# A minibinder on a fish ribonuclease A domain

The surface this binder covers includes a largely hydrophobic helix at the target's N-terminus, a patch rich in basic side chains, and strands bearing both charged and nonpolar groups. The target is a ribonuclease A domain-containing protein from Clupeiformes, and the binder is a 66-residue miniprotein with four helices.

Target sequence: MKTALFLAFLSHISLASEADVRSPEPCMLTKHNQAHNTFLKRHVAEGAPSTDDQNGWETFLRKSKFCHRPTQSFLPDSERERVNAVCASGGKLYKGNLCISKEPFSFITVRVEQGTCGIRKVVRETKHLILACEKIENHCKPVHFEGNPENIKPDNNHGTILKCCNRMVFT

Starting binder sequence: MRLDEFFASPDGFIDEDELYQLLTMEERFYFRRFTAHIDEYTPEQLREIGRRLRAIYEQRRRERQQ

In silico complex, binder last:
């Protein structure tokens, strides 16, 4: 399939607005407000294990029906406010609609055997988060967890540090 | 359809991480929006989307291995 045809198909199905196509940036308006709730279910899930016990993780993934995603990262529910802030004052512009957290987070990444609930690996990580951000009901909120295998850090050494988004905190 | 069910359909497994690596930066932007909003699609739409994503996944996997 030619790249141009596939890109046109993806743009159509992604519910992207004309503004999104021209200049992807964080906190662009979305008319659908479920994406943030879906993000929370995927990554800030209540009841997720706090340990690296593989049996506990397999049980949790079966119950939550997350077994078929090969790599999944989970933040503690207690960090929800900090996670949400990455799309606001707790983050900086990274690229496109992605923001990077100012501070590192401790979270658990689980790898499953391809297409099963079998736990291959459970790892505690401490890394800066890279999240996609959308504007939902006048608030910039995370909607996608981007992996950060290199642990890229916000650039603090070279001039202007751009905020993740233009918030409505102080109208 | 839940996201995990989408990638593990009876028609074959798609490794979401590998698929993402096979996408261009522009394609990744649109794919992120699709997956973030996956619950807003009908089953018919998801079947068509899944067929096209599978086709590109298999094609680009083969090309990368060459």
């Amino acid at each position: 399939m030619k790249t141009a045809l596939f890109l046109a198909f993806l743009s159509h199905i992604s519910l992207a607005s004309e503004a999104d196509v021209r200049s992807p940036e964080p906190c662009m308006l979305t008319k659908h407000n479920q994406a943030h709730n879906t993000f929370l279910k995927r990554h800030v899930a209540e009841g997720a294990p706090s340990t690296d016990d593989q049996n506990g993780w397999e049980t949790f993934l079966r119950k939550s029906k997350f077994c078929h995603r090969p790599t999944q990262s989970f933040l503690p529910d207690s960090e929800r406010e900090r996670v949400n802030a990455v799309c606001a004052s707790g983050g900086k512009l990274y690229k496109g609609n992605l923001c990077i957290s100012k501070e590192p987070f401790s979270f658990i990444t689980v790898r499953v055997e391809q297409g099963t609930c079998g736990i291959r690996k459970v790892v505690r990580e401490t890394k800066h988060l890279i999240l996609a951000c959308e504007k939902i009901e006048n608030h910039c909120k995370p909607v996608h967890f981007e992996g950060n295998p290199e642990n890229i850090k916000p650039d603090n050494n070279h001039g202007t540090i751009l905020k993740c988004c233009n918030r409505m905190v102080f109208t | 359809m839940r996201l995990d069910e989408f990638f593990a359909s009876p028609d074959g497994f798609i490794d979401e991480d590998e698929l993402y690596q096979l996408l261009t930066m522009e394609e990744r932007f649109y794919f992120r929006r699709f997956t973030a909003h996956i619950d807003e699609y009908t089953p018919e739409q998801l079947r068509e989307i899944g067929r096209r994503l599978r086709a590109i996944y298999e094609q680009r996997r083969r090309e990368r291995q060459q």

Every structure and binding outcome here comes from computation, not experiment. Each mutant is made from the best design so far and compared with it, and a change is carried forward only where stated.

## Helix 3 and the binder's loops

What does Y41F do in the loop after binder helix 3?

Prediction: Y41F makes predicted binding much weaker. Binder Y41 rests against target I13 and L15 and hydrogen-bonds to the I13 backbone. Phenylalanine keeps the ring but lacks the hydroxyl, and the mutant cannot be placed reliably on the target, which suggests that this bond anchors the loop.

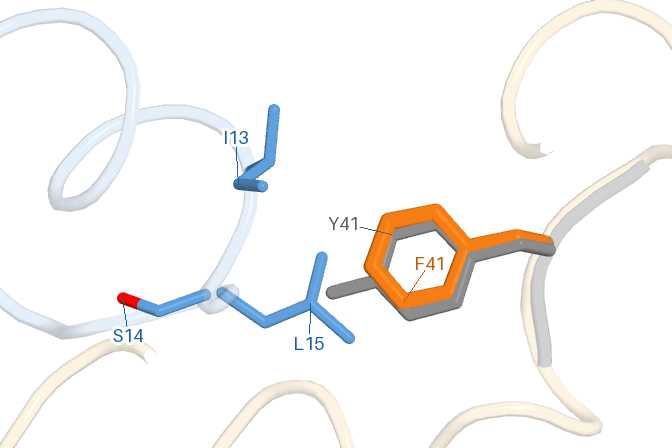
Y41F beside target I13, S14 and L15, with the old side chain gray, the new one orange and target residues blue. Dashes in these pictures mark polar contacts in a single prediction; the text counts only contacts that most of the models share.

How does A36E fare in binder helix 3?

Prediction: With A36E, predicted binding is far weaker. The methyl group of binder A36 touches target V143. Glutamate probably brings too much bulk, as well as a charge, to a tight spot, though there is no dependable model of the complex to confirm this.

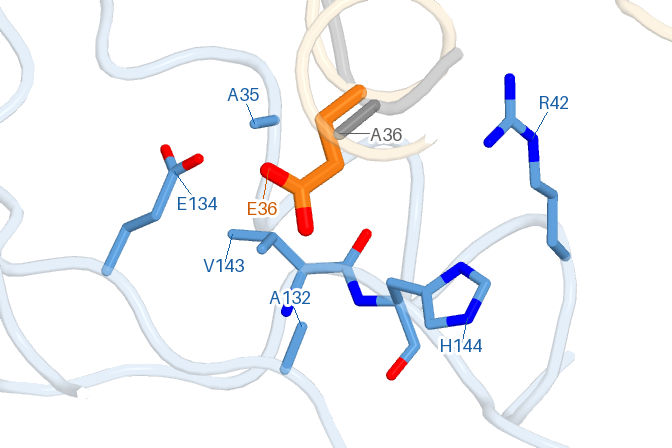
A36E with target A35, R42, E134 and V143.

What follows from M25E, at the start of the same helix?

Prediction: M25E gives stronger predicted binding and is carried forward. Binder M25 has no steady partner, whereas glutamate forms a salt bridge with target K95. That charge pair likely outweighs a contact lost elsewhere, between binder L3 and target R42.

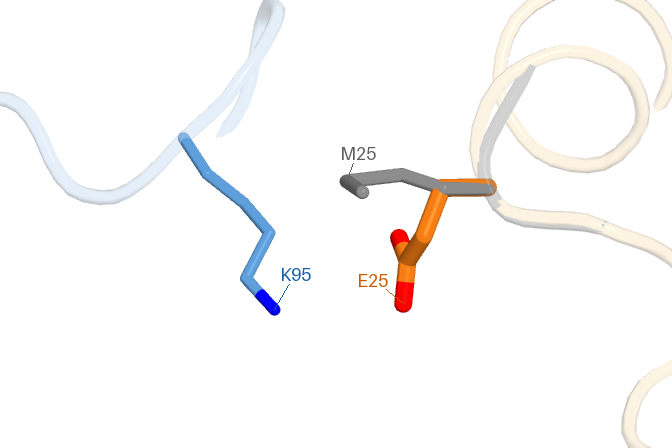
M25E beside target K95.

Does F13W, in the binder's first loop, make a difference?

Prediction: F13W leaves predicted binding about the same. Either ring lies against target Q114 and G115, so the larger one finds no new partner. Elsewhere, binder R33 and E40 gain hydrogen bonds and binder I56 leaves target M1, with no clear net effect.

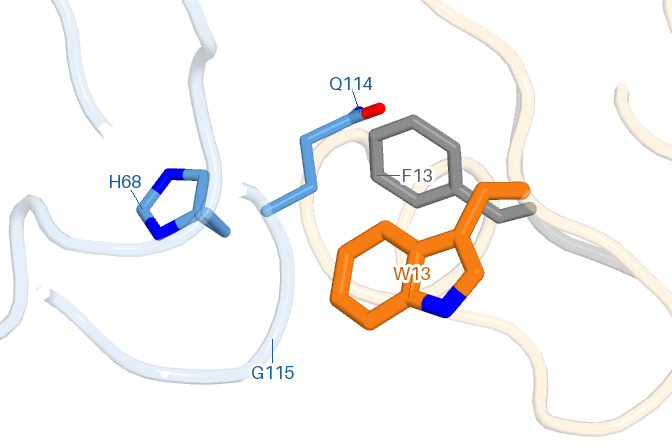
F13W with target H68, Q114 and G115.

What happens with T35E in binder helix 3?

Prediction: Predicted binding is weaker with T35E. The backbone of binder T35 hydrogen-bonds to target R42, and the mutant trades this for a salt bridge with target R69. The backbone bond may hold the helix in place better than a charge pair between flexible side chains.

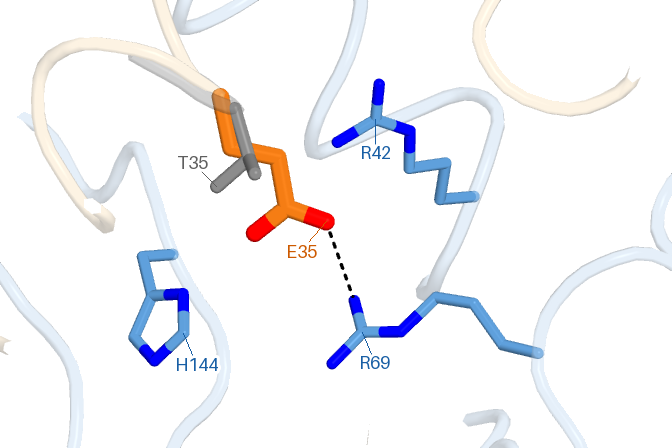
T35E with target R42, R69 and H144.

## The target's N-terminal helix and neighboring surface

What is the effect of R52K in binder helix 4?

Prediction: R52K brings essentially no change in predicted binding. Lysine keeps the arginine's contact with target F9 and also reaches target M1. Either long, basic side chain seems adequate here.

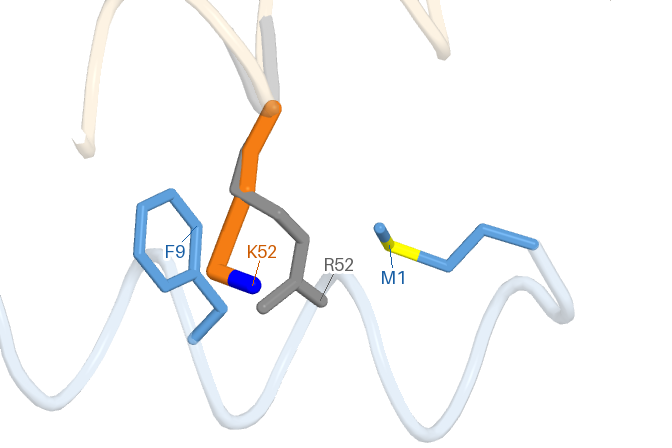
R52K beside target M1 and F9.

How does the binder respond to A36L?

Prediction: A36L is predicted to bind much more weakly. Where alanine fits against target V143, leucine yields no trustworthy bound arrangement. Since leucine is uncharged, size is the likely problem it shares with glutamate.

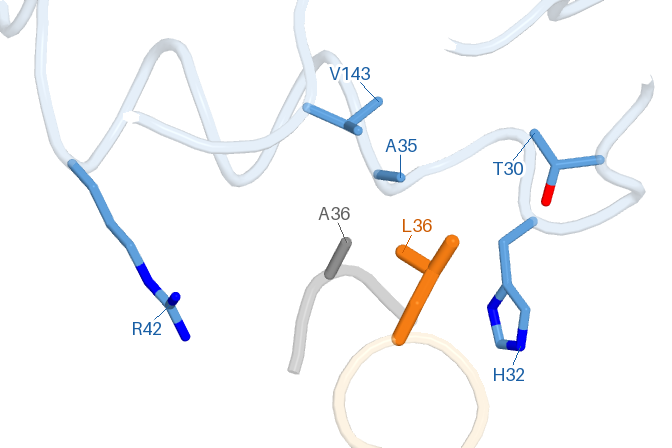
A36L with target T30, H32, A35, R42 and V143.

What does E40L do at the end of binder helix 3?

Prediction: Predicted binding holds about level with E40L. Glutamate and leucine both lean on target H32, so this contact appears not to need a charge. Binder R33 gains a hydrogen bond to the target L15 backbone, without evident benefit.

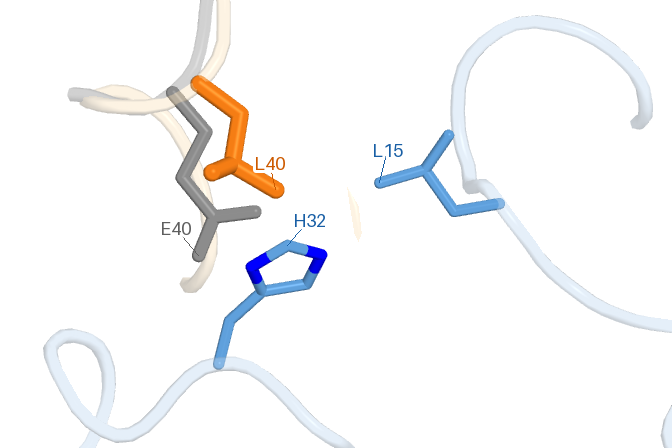
E40L beside target L15 and H32.

And R33I, midway along that helix?

Prediction: R33I weakens predicted binding. Binder R33 lies along target S14 and A16 and forms a salt bridge with target E134, while isoleucine only grazes target L15 and E134. Binder F13, L23 and E27 also lose contacts. Arginine's reach and charge probably both matter.

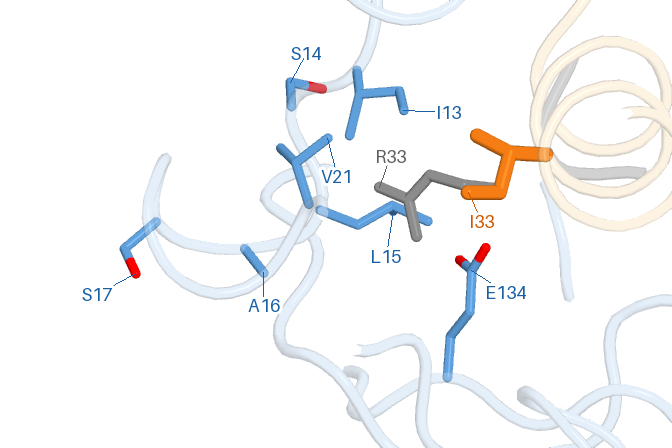
R33I with target S14, L15, A16 and E134.

What comes of E27Q in binder helix 3?

Prediction: E27Q results in weaker predicted binding. Binder E27 sits against target F6 and L10, but glutamine merely brushes target T3 and F6. The binder shifts, and its L23 and Y30 lose contacts too. E27 has no salt bridge to lose, so the contacts do not explain why removing its charge has this effect.

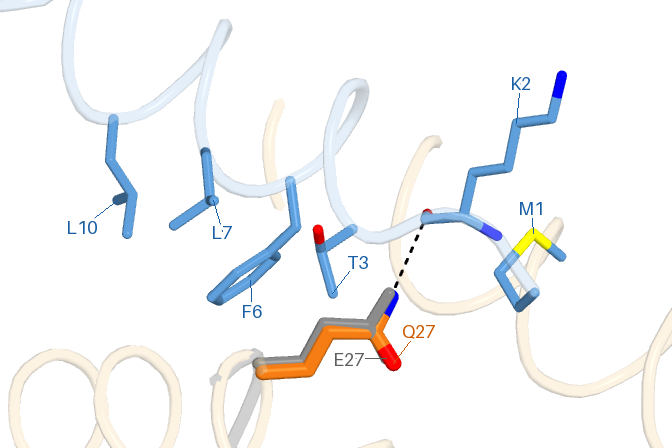
E27Q with target T3, F6, L7 and L10.

## The target's basic patch

How does L3K fare in binder helix 1?

Prediction: For L3K, predicted binding is weaker. Binder L3 nestles against target R69, whereas lysine finds no lasting partner. Leucine can cover the hydrocarbon part of an arginine, while a positive side chain is plausibly repelled.

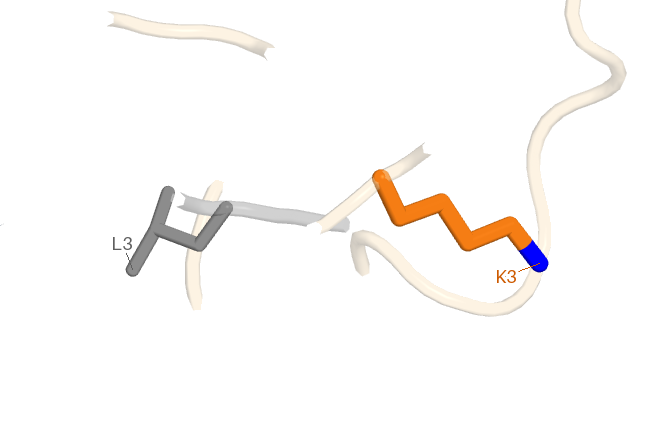
Close-up of the binder's L3K change.

What does D17I do in binder helix 2?

Prediction: D17I makes predicted binding weaker. Binder D17 touches target P70 and hydrogen-bonds to target T71. Isoleucine still meets T71, but its side chain cannot form that bond, suggesting that this site prefers a polar partner.

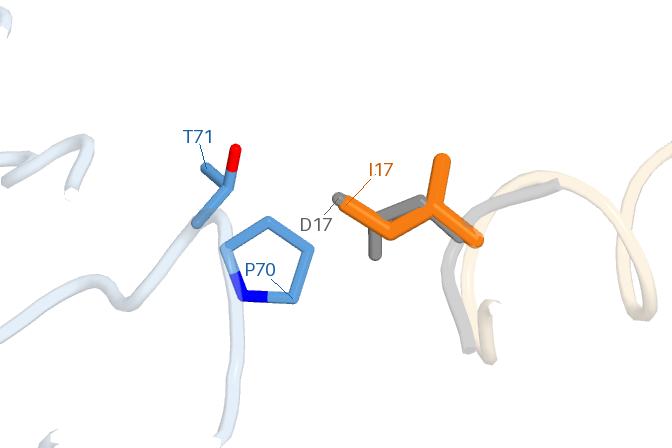
D17I beside target P70 and T71.

## The surface beneath binder helix 3

What happens with A36M?

Prediction: Predicted binding is far weaker with A36M. Methionine gives up alanine's contact with target V143 and meets target T30, A35 and E134. Other contacts form, but the hydrogen bonds from binder T35 to target R42 and binder D17 to target T71 disappear. As with glutamate and leucine, extra bulk seems to keep the helix from seating closely.

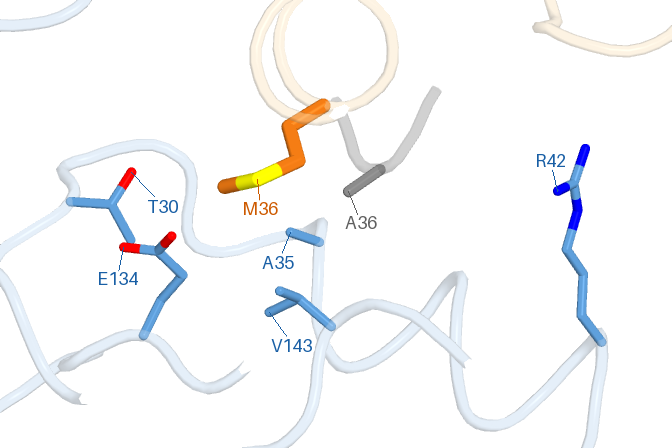
A36M with target T30, A35, R42, E134 and V143.

Does Y30T make a difference?

Prediction: Y30T has little effect on predicted binding. Binder Y30 spans target L7, L10, S11 and S14, while threonine touches L10, I13 and S14. New hydrogen bonds from binder R33 to the backbone of target S14 and L15 may compensate for the missing ring.

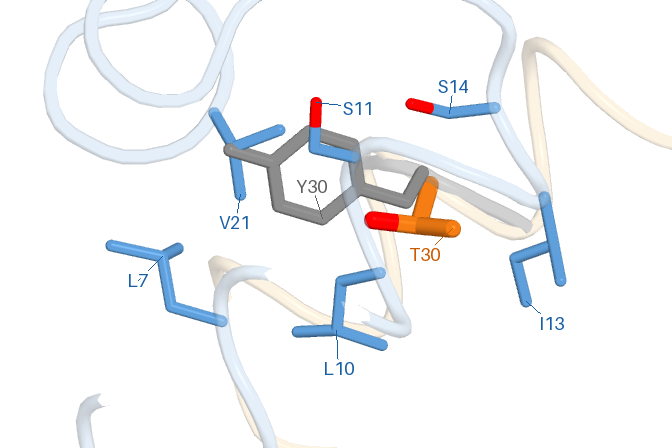
Y30T with target L7, L10, S11, I13 and S14.

What follows from E25L?

Prediction: E25L leaves predicted binding much weaker. Leucine cannot make the salt bridge from binder E25 to target K95, and no reliable placement emerges. The missing bridge probably contributes, but cannot fully explain the size of the drop, since the starting methionine also lacks it.

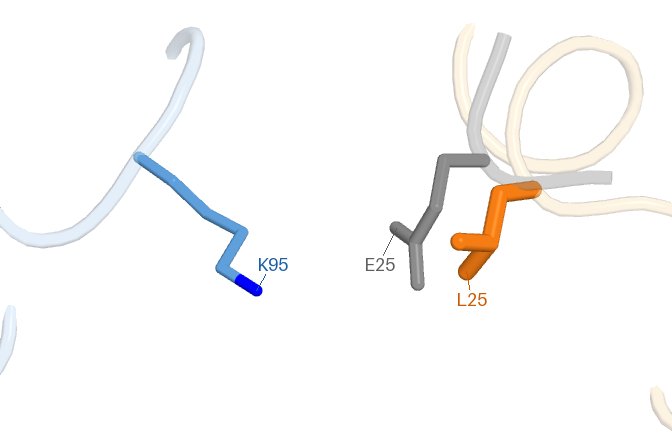
E25L beside target K95.

## The face of the target's N-terminal helix

How does L53W fare in binder helix 4?

Prediction: L53W strengthens predicted binding and is carried forward alongside M25E. Binder L53 touches only target F6, whereas tryptophan reaches both F6 and L10. Its broad ring likely covers this hydrophobic face more fully. Other contacts rearrange: binder I49 gains target L10, binder F7 gains target R69, binder L23 leaves target F6, and binder E27 exchanges target F6 and L10 for T3.

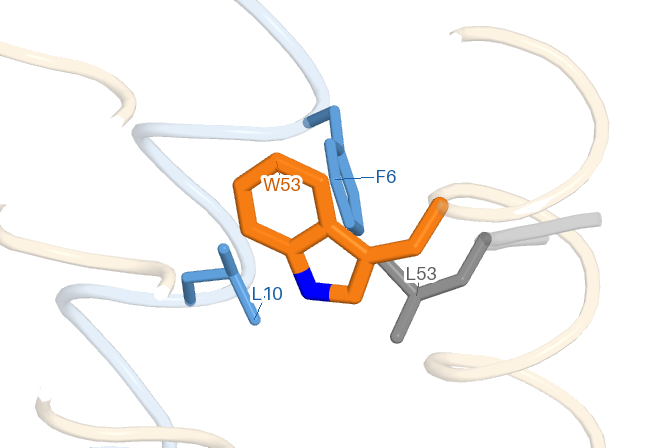
L53W beside target F6 and L10.

What is the effect of Y30R in binder helix 3?

Prediction: With Y30R, predicted binding is roughly unchanged. In the best design so far, binder Y30 contacts target L7 and L10, while arginine meets target V21 instead. Together with Y30T, this suggests a position that accepts quite different side chains.

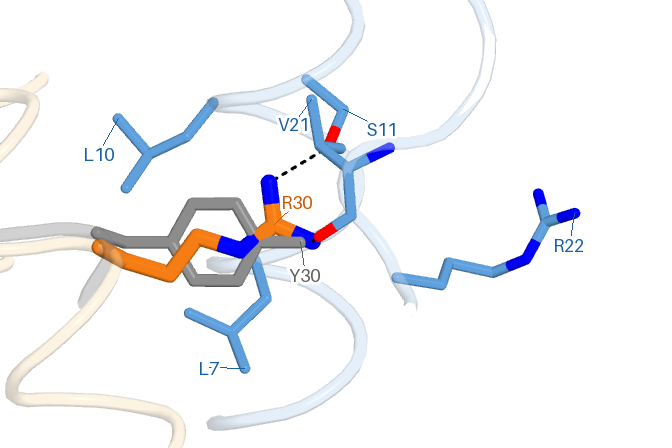
Y30R with target L7, L10, V21 and R22.

## The target's strands

What does E25Q do in binder helix 3?

Prediction: E25Q is predicted to bind more weakly. Glutamine is about the size of glutamate, but it loses the salt bridge to target K95 and holds no steady contact. This points to charge, in line with the methionine and leucine variants. Distant effects may add to the cost: binder D17 loses its salt bridge with target R111, and binder R2 approaches the like charge of target K65.

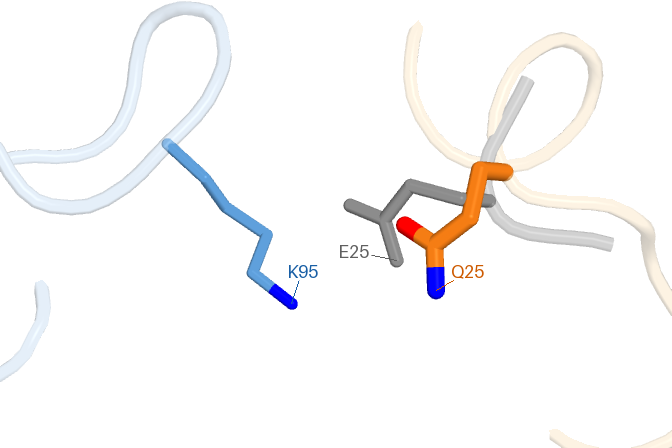
E25Q beside target K95.

What comes of Y20L in binder helix 2?

Prediction: Y20L gives weaker predicted binding. Binder Y20 lies against target E146 and hydrogen-bonds to it, while leucine makes no consistent contact. Binder R32 gains a salt bridge with target E146 but loses its hydrogen bond to target N97. Tyrosine's length and hydroxyl both appear useful.

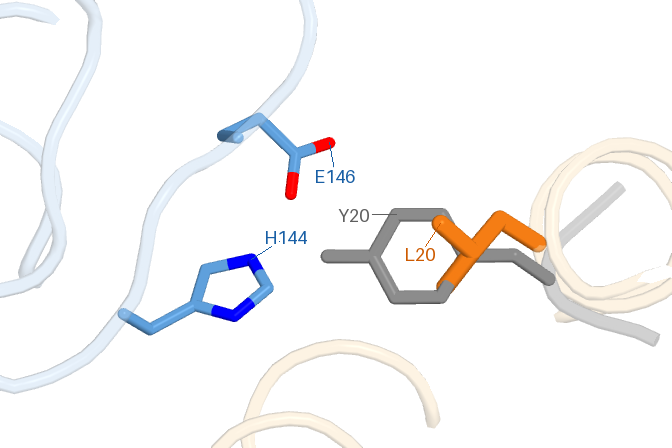
Y20L beside target H144 and E146.

## The whole interface

The best design overall carries M25E and L53W. Its predicted binding is far stronger than that of the start, and its interface is modelled with confidence.

Final binder sequence: MRLDEFFASPDGFIDEDELYQLLTEEERFYFRRFTAHIDEYTPEQLREIGRRWRAIYEQRRRERQQ

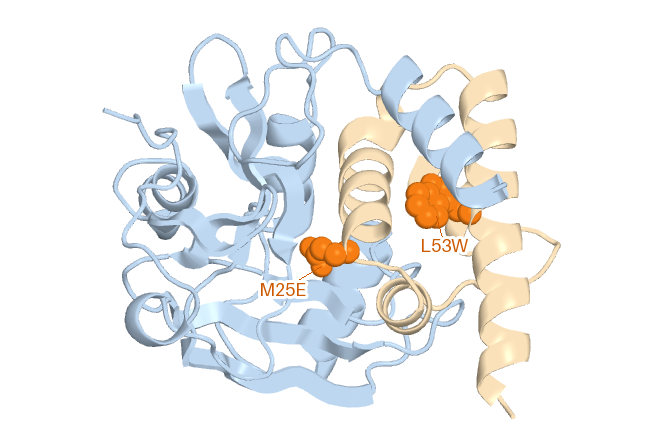
The final complex, with the target pale blue, the binder pale orange and the side chains that differ from the start shown as orange spheres.

The predictions favor a binder that covers the target's hydrophobic helix and matches the polar groups around it. They prefer a broad aromatic side chain at binder position 53, against target F6 and L10, and a negative charge at position 25, facing target K95. They also favor keeping binder R33 for its salt bridge with target E134, and binder Y41, Y20 and D17 for hydrogen bonds to the target's I13 backbone, E146 and T71, respectively.

Binder position 36, opposite target V143, does best small, and position 3 does better with leucine than lysine beside target R69. Binder T35 and E27 are worth retaining, though the reasons are less certain. Binder positions 13, 30, 40 and 52 tolerate the replacements tried.

For strong predicted binding, avoid bulk at binder position 36, a positive charge at 3, neutral side chains at 25, and nonpolar replacements at 17, 20, 33 and 41.